Biochemist: The target is a lysozyme from Bacteroidales: MRTTTGTKNKIKQFEGLRLEAYVCAAGVCTIGYGHTTSVKPGDVITEAQADAFFESDIRAVENQVNALPLHLGQYQFDAVVSFCFNVGIGKFKKSTLYKKIRADAYDSSIPAEFKKWIYGGGKILPGLVIRREWEAKRYQGLTI

The starting minibinder is: MTDEERFLGMSPWERREFATDAGIWAIFRGDNDFAMRIARALWYGDVRAKRALYVEYRRVRRQ

Predicted structure:
């Protein structure tokens, strides 16, 4: 399964575009739309290169999610890919969110599990609240 | 039509999309207060808060 164009555009919005390498809040050298692989201080890229990194990065997350023993509809898959793009497949696989989705993808408590993931550095981050609310609604098919 | 009238004519889905987009806009401009107000409105499902934020956002974006 592949992520819809609408959701890819939303993920890009959540990540934001940076054409010059920077150190994110987690201390990781980052460029483009949240791209971290082989990024060095002083790196500069074009928007076309940022798009190429994004397509490669989203494809890797899609492959990771598709390898899991889950039975997802399109909206549910989109939400999970956005989540994993942000927090990583490793944290997802250890989460109560994953355990609930694996047990029953239509468990009514799943939207609330997305919304728990709102902390950075011990604080609630408004960007994560906004993103998790969107991901929870996407999982339910309530956004495009 | 006023911005308040525009908001009242929006579906719940459209109101959520506005709030998401406005929140993202505020975050990347460094307006943490507006971003937090959007986040709270989304978290609590606060339609009155979303309406006030919509009117404020429209005014700022027209400048």
């Amino acid at each position: 399964m592949r992520t819809t164009t609408g959701t890819k555009n939303k993920i890009k919005q959540f990540e934001g575009l940076r054409l010059e390498a920077y150190v994110c809040a987690a201390g990781v050298c980052t460029i483009g739309y949240g791209h971290t692989t082989s990024v060095k201080p002083g790196d500069v890229i074009t928007e076309a290169q940022a798009d190429a990194f994004f397509e490669s990065d989203i494809r890797a997350v899609e492959n990771q999610v598709n390898a899991l023993p889950l039975h997802l509809g399109q909206y549910q898959f989109d939400a999970v890919v956005s989540f994993c793009f942000n927090v990583g497949i490793g944290k997802f696989k250890k989460s109560t969110l994953y355990k609930k989705i694996r047990a029953d993808a239509y468990d009514s408590s799943i939207p609330a599990e997305f919304k728990k993931w709102i902390y950075g550095g011990g604080k609630i981050l408004p960007g994560l609240v906004i993103r998790r609310e969107w991901e929870a609604k996407r999982y339910q098919g309530l956004t495009i | 039509m006023t911005d308040e009238e525009r908001f009242l004519g929006m579906s719940p889905w459209e109101r959520r999309e506005f709030a998401t987009d406005a929140g993202i806009w505020a975050i990347f401009r460094g307006d943490n207060d507006f971003a937090m107000r959007i986040a709270r409105a989304l978290w609590y499902g606060d339609v009155r808060a979303k309406r006030a934020l919509y009117v404020e956002y429209r005014r700022v974006r027209r400048q």

All structures and outcomes here are computed predictions, plausible but untested by experiment.

What happens when we change the binder's phenylalanine 28 to methionine?

Structural biologist: The edit is predicted to impair binding severely. Phe28, in helix 2, rests against the target's Phe14, Glu15 and Gly16, and with methionine the binder has no reliable placement. The contacts alone don't explain so large an effect.

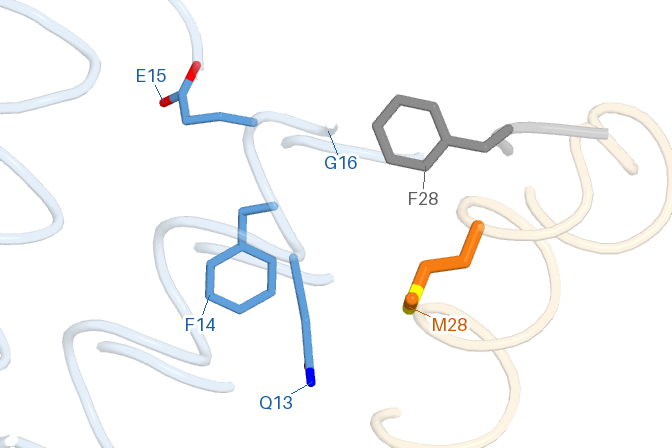
Phenylalanine 28 to methionine, with the old side chain gray, the new one orange, and target residues Gln13 through Gly16 blue. These views use one predicted model apiece and draw its polar contacts as dashes; the text follows the consensus of the predictions, so the two can differ.

Biochemist: What about arginine 16 to aspartate?

Structural biologist: That is expected to help greatly. Arg16, in helix 2, puts a positive charge against the target's positive Lys137. Aspartate forms a salt bridge with that lysine, so the gain probably comes from turning repulsion into attraction. The binder's Glu17 also gains contact with target Ile144. This variant becomes the parent sequence, on which further edits are made.

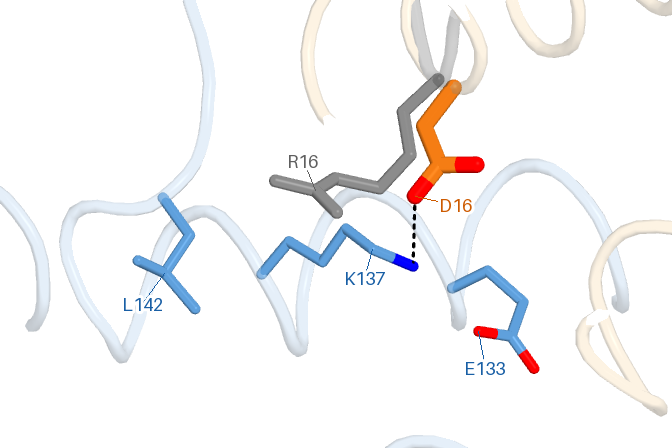
Arginine 16 to aspartate, near the target's Glu133, Lys137 and Leu142.

Biochemist: And isoleucine 24 to phenylalanine, with valine 60 to leucine?

Structural biologist: The predicted effect is positive, and both edits are carried forward. In helix 2, Phe24 keeps isoleucine's contacts with the target's Gln13 and Phe14 and also reaches Gly127 and Ile130. Nearby contacts shift, with the binder's Asp21 gaining a hydrogen bond to target Gln13. Position 60, in helix 4, makes no lasting target contact either way, so the larger ring is the likelier cause, though neither edit is tested alone.

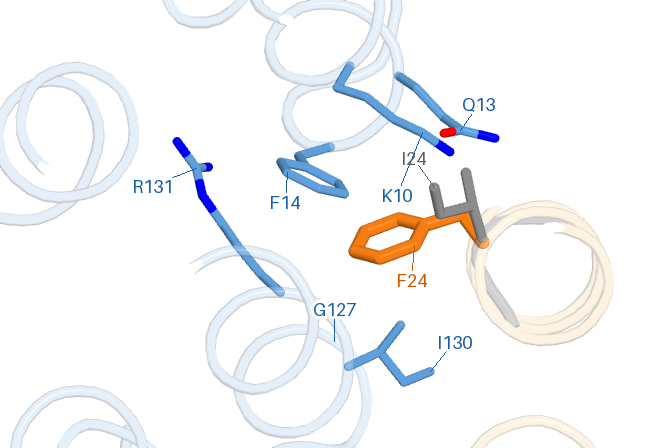
Isoleucine 24 to phenylalanine, among the target's Gln13, Phe14, Gly127 and Ile130.

Biochemist: How does phenylalanine 24 to tyrosine fare alongside isoleucine 38 to leucine?

Structural biologist: The pair is expected to hurt. Tyr24 hydrogen bonds to the backbone of the target's Gly127 but loses contact with Gln13. In helix 3, Leu38 gives up isoleucine's packing against target Ile130. The cost could come from partly burying a hydroxyl, from leucine's different branching, or both.

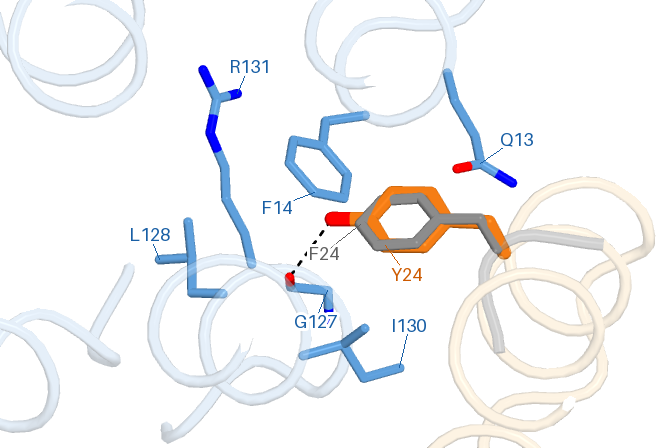
Phenylalanine 24 to tyrosine, with the target's Gln13, Phe14, Gly127 and Ile130.

Biochemist: Suppose we change glutamate 17 to arginine and threonine 20 to arginine.

Structural biologist: The predicted effect is strongly negative, with no convincing bound arrangement. In the parent sequence, these helix 2 residues supply a salt bridge to the target's Lys10 and packing against its Ile130, respectively. Arginine may repel the lysine from position 17 and crowd the interface at position 20.

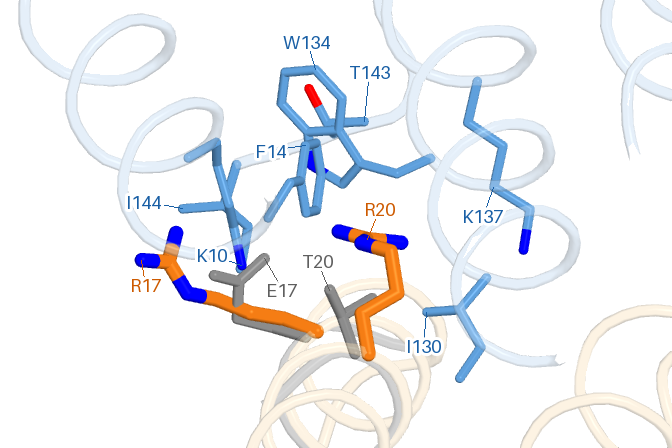
Glutamate 17 to arginine and threonine 20 to arginine, overlaid on the parent's pose near target Lys10, Phe14 and Ile130.

Biochemist: What does alanine 39 to leucine do?

Structural biologist: It is predicted to impair binding badly. Ala39, in helix 3, tucks its methyl group against the target's Pro126, Val129 and Ile130. The leucine variant has no dependable fit, which suggests there is too little room for a larger side chain, even a hydrophobic one.

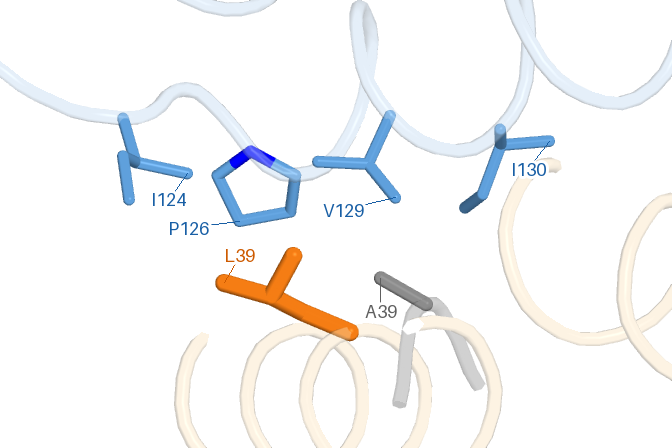
Alanine 39 to leucine, beside the target's Pro126, Val129 and Ile130.

Biochemist: And phenylalanine 24 to glutamine, plus phenylalanine 28 to lysine?

Structural biologist: Together they are expected to hurt considerably. Gln24 still meets the target's Gln13 and Phe14 but no longer reaches Gly127 or Ile130. Lys28 loses the contact with target Gly16, and the binder's Ala39 loses Ile130. Thinner hydrophobic cover over Ile130 is a plausible cause, although the edits can't be separated.

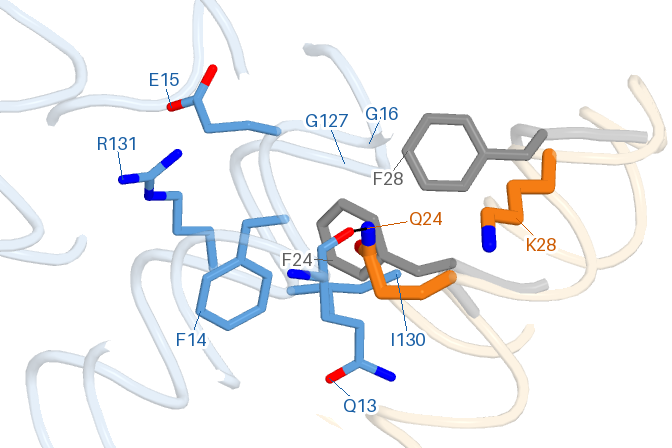
Phenylalanine 24 to glutamine and phenylalanine 28 to lysine, with target Gln13, Phe14, Gly16 and Ile130.

Biochemist: What about aspartate 16 to threonine?

Structural biologist: This has a large negative predicted effect. Threonine lies against the target's Trp134 and Lys137 but cannot form aspartate's salt bridge, and the binder's Trp43 loses contact with target Lys115. Neutral packing seems a poor substitute for a negative charge here.

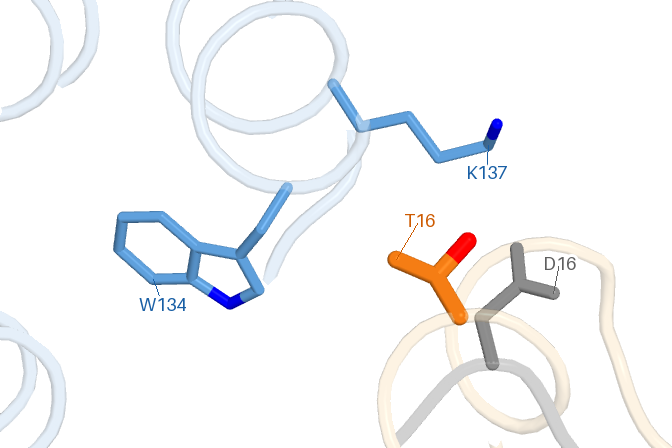
Aspartate 16 to threonine, beside the target's Trp134 and Lys137.

Biochemist: How about phenylalanine 28 to arginine?

Structural biologist: Predicted binding is essentially unchanged, so the parent sequence stays. Arginine trades the ring's contact with target Gly16 for a hydrogen bond to the backbone of Gln13. Elsewhere, the binder's Trp43 gains target Val129, while its Asp21 loses a salt bridge to target Lys10. The gains and losses may cancel.

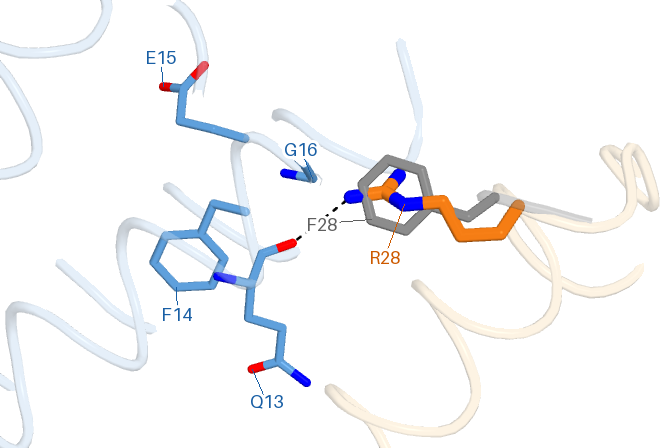
Phenylalanine 28 to arginine, alongside target residues Gln13 through Gly16.

Biochemist: What does glutamate 17 to arginine do on its own?

Structural biologist: It is predicted to impair binding sharply. The salt bridge to the target's Lys10 disappears, and arginine only grazes that lysine and Ile144. Reversing this charge is therefore costly without any edit at position 20, probably because Lys10 favors an acidic partner.

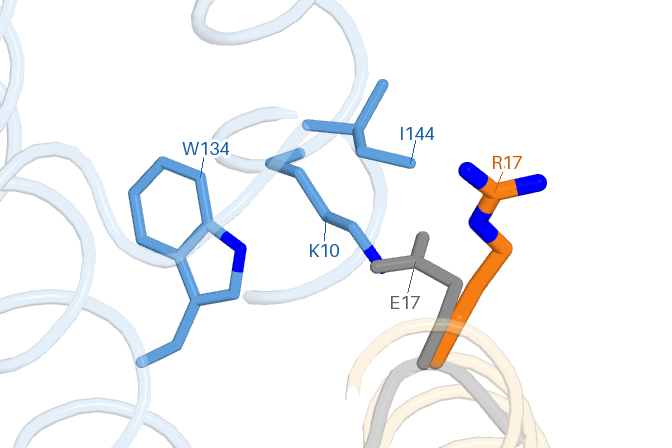
Glutamate 17 to arginine, near the target's Lys10, Trp134 and Ile144.

Biochemist: And glutamate 17 to tyrosine, with isoleucine 27 to asparagine?

Structural biologist: That variant is expected to hurt a great deal, and its position on the target is uncertain. Tyrosine removes the charge that pairs with target Lys10. Ile27, also in helix 2, only brushes the target's Pro126, Gly127 and Ile130, so I suspect the lost salt bridge, without excluding the asparagine.

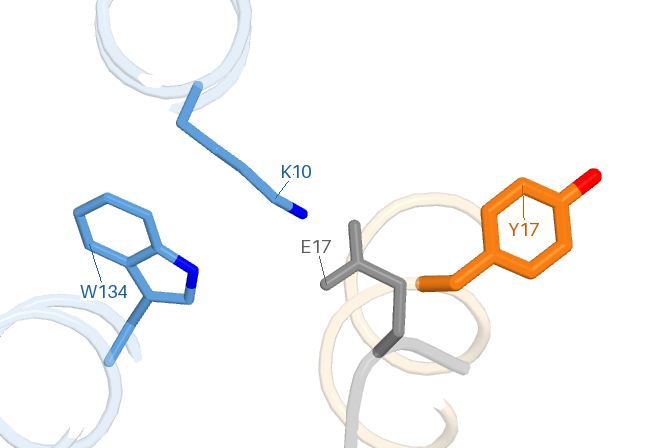
Glutamate 17 to tyrosine, overlaid on the parent's pose near target Lys10 and Trp134.

Biochemist: What follows from aspartate 16 to asparagine and leucine 42 to aspartate?

Structural biologist: The predicted effect is heavily negative, and no trustworthy complex emerges. Asparagine resembles aspartate in shape but lacks the charge for target Lys137. Leu42, in helix 3, covers the target's Ile130, where aspartate would press a charge against a nonpolar surface. Either could be responsible.

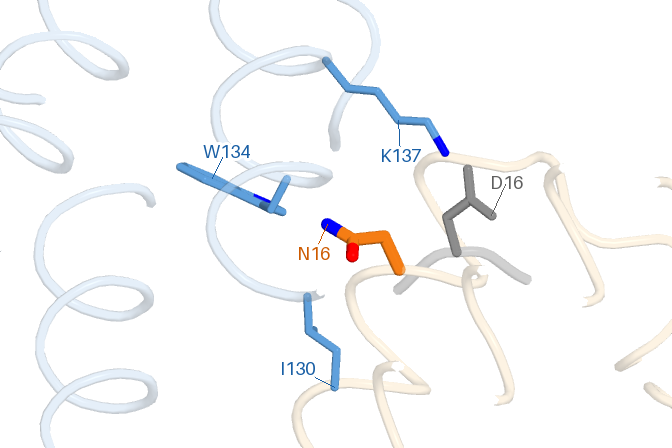
Aspartate 16 to asparagine, superimposed on the parent's pose beside target Ile130, Trp134 and Lys137.

Biochemist: What about tryptophan 13 to alanine, with phenylalanine 28 to methionine?

Structural biologist: This pair is predicted to improve binding, and both edits enter the parent sequence. Trp13, in helix 2, leans on the target's Leu142 and Ile144, whereas alanine only skims that loop. Met28 loses the contact with target Gly16. The binder's Lys50 no longer sits near target Lys137, which may ease repulsion, but the contacts don't clearly explain the gain. Since Met28 alone is very unfavorable in the starting sequence, its effect appears to depend on the rest of the binder.

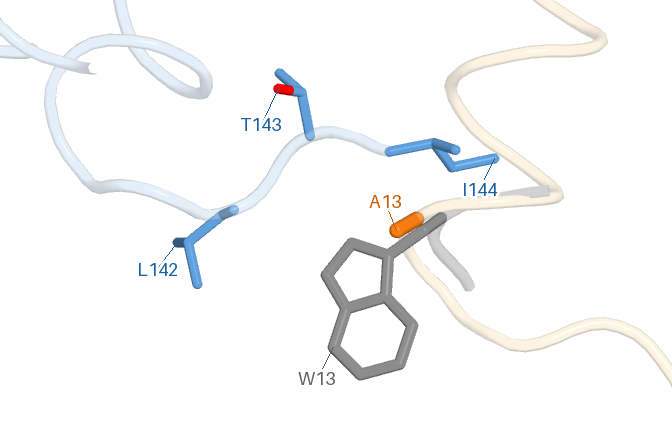
Tryptophan 13 to alanine, next to the target's Leu142, Thr143 and Ile144.

Biochemist: Suppose we combine glutamate 17 to asparagine with phenylalanine 24 to glutamate.

Structural biologist: That is expected to hurt severely, leaving no well-defined binding mode. Asn17 cannot keep the salt bridge to target Lys10, and Glu24 brings a charge to where the ring meets the target's Phe14 and Ile130. Stripping water from a carboxylate is expensive, so both edits may contribute.

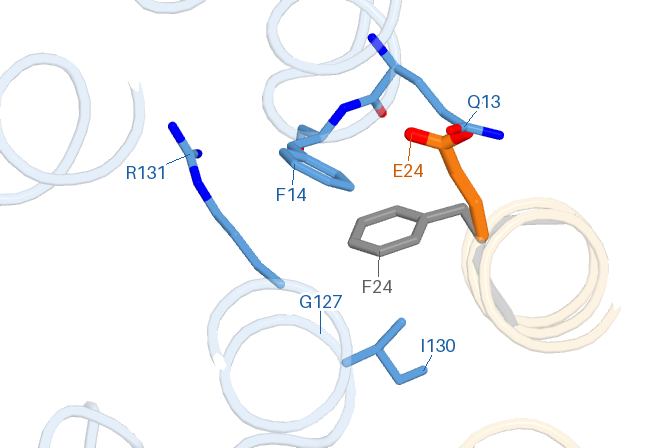
Phenylalanine 24 to glutamate, overlaid on the parent's pose among target Gln13, Phe14, Gly127 and Ile130.

Biochemist: And glutamine 63 to arginine?

Structural biologist: The predicted effect is neutral, and the edit is not kept. This loop residue ends the binder, and neither side chain makes a persistent contact with the target.

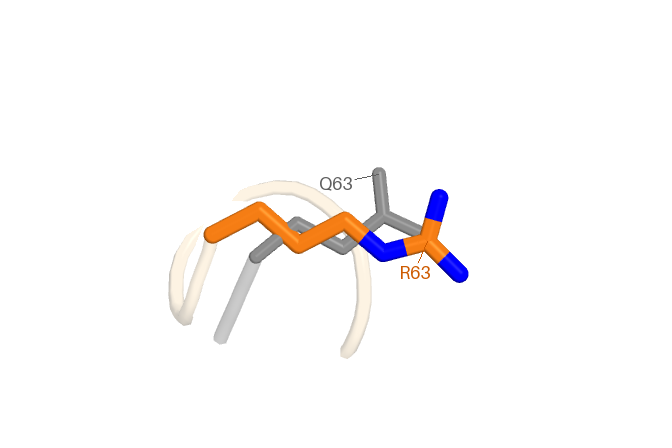
Glutamine 63 to arginine, with no target residue near enough to show.

Biochemist: How does leucine 42 to serine fare?

Structural biologist: It is predicted to impair binding greatly. Leu42 sits against the target's Ile130 and Glu133, and with serine the binder cannot be placed with confidence. A small polar side chain probably leaves that surface uncovered.

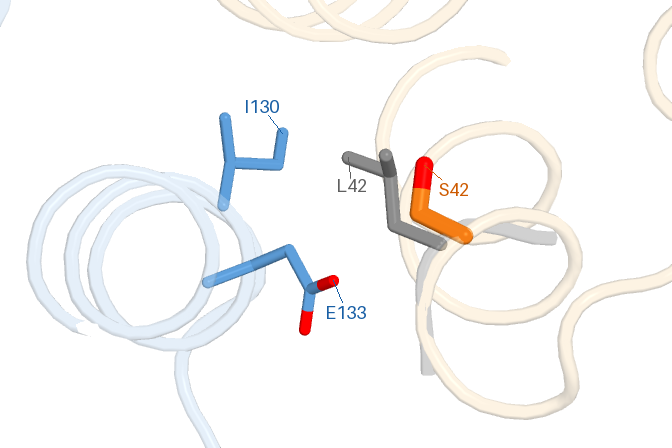
Leucine 42 to serine, facing the target's Ile130 and Glu133.

Biochemist: What about aspartate 21 to glutamate, together with isoleucine 27 to tyrosine?

Structural biologist: Their predicted effect is very negative, with no credible docked structure. Asp21, in helix 2, forms a salt bridge with the target's Lys10 and a hydrogen bond with Gln13. Glutamate keeps the charge, but its extra length may spoil that geometry. Alternatively, tyrosine may be too bulky where Ile27 lightly meets target Pro126 and Gly127.

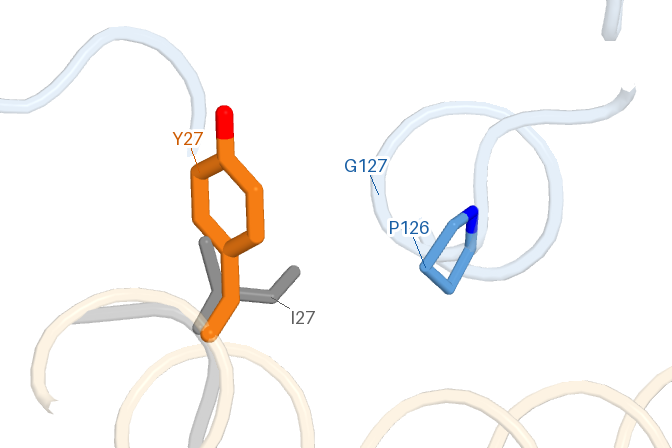
Isoleucine 27 to tyrosine, superimposed on the parent's pose near target Pro126 and Gly127.

Biochemist: And aspartate 21 to arginine?

Structural biologist: This edit is expected to hurt substantially. Both polar links, to the target's Lys10 and Gln13, vanish, leaving only a glancing contact with Gln13. The binder's Thr20 and Phe24 also lose target Phe14 and Gln13, respectively, so a long positive side chain seems to unsettle its neighbors too.

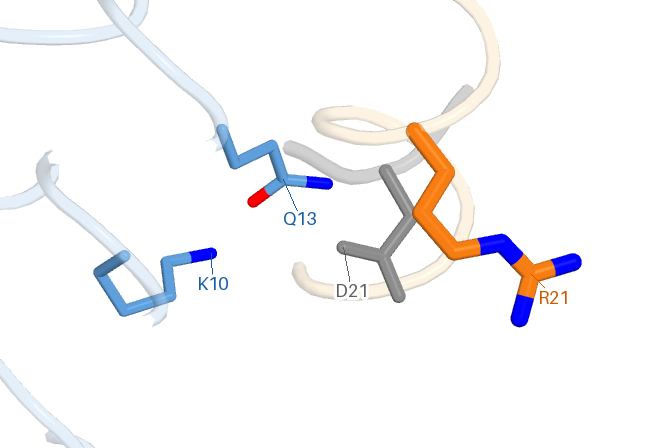
Aspartate 21 to arginine, beside the target's Lys10 and Gln13.

Biochemist: What does methionine 36 to aspartate do?

Structural biologist: It is expected to make little difference, and the parent sequence keeps methionine. Met36, in helix 3, rests on the target's Pro126. Aspartate scarcely reaches that proline, and the binder's Ala35 loses it too, which suggests these contacts contribute little.

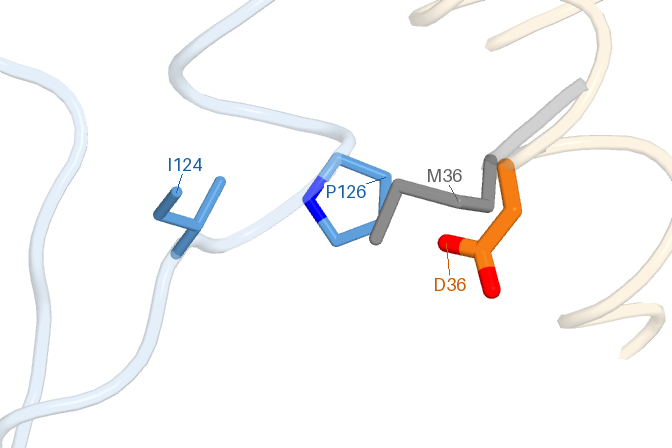
Methionine 36 to aspartate, near the target's Ile124 and Pro126.

Biochemist: Which design comes out best overall?

Structural biologist: The one carrying tryptophan 13 to alanine, arginine 16 to aspartate, isoleucine 24 to phenylalanine, phenylalanine 28 to methionine and valine 60 to leucine. Together these are predicted to improve binding greatly over the start.

Its sequence is: MTDEERFLGMSPAERDEFATDAGFWAIMRGDNDFAMRIARALWYGDVRAKRALYVEYRRLRRQ

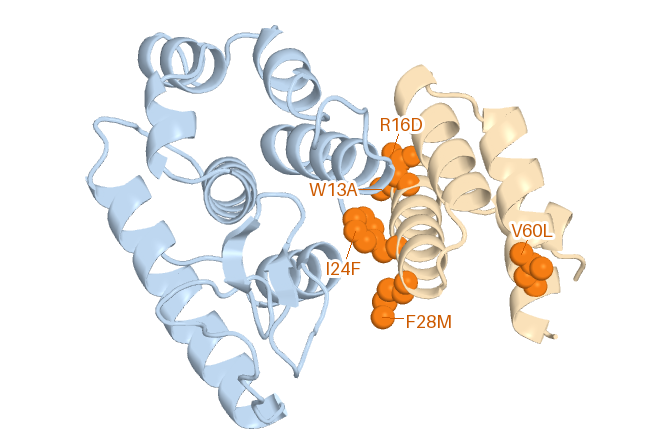
The final complex, with the target pale blue, the binder pale orange, and side chains that differ from the start as orange spheres.

Biochemist: So what does this target want from a binder?

Structural biologist: The predictions favor acidic residues on helix 2 beside a closely fitted hydrophobic patch. The binder's Asp16 pairs with target Lys137, while its Glu17 and Asp21 pair with target Lys10. Arginine is strongly disfavored at all three positions, as is neutral threonine at 16.

Around the target's Ile130, they favor phenylalanine at binder position 24, which also reaches target Phe14, a small alanine at 39 and a hydrophobic leucine at 42. The binder's Thr20 and Ile38 also line this patch, though the evidence for them and for Phe24 comes from paired edits. Binder positions 36 and 63 appear tolerant, 13 does not seem to need a large ring, and 28 depends on context. The main things to avoid, by these predictions, are positive charge facing Lys10 or Lys137 on the target, extra bulk at binder position 39, and polar replacements at 24 or 42.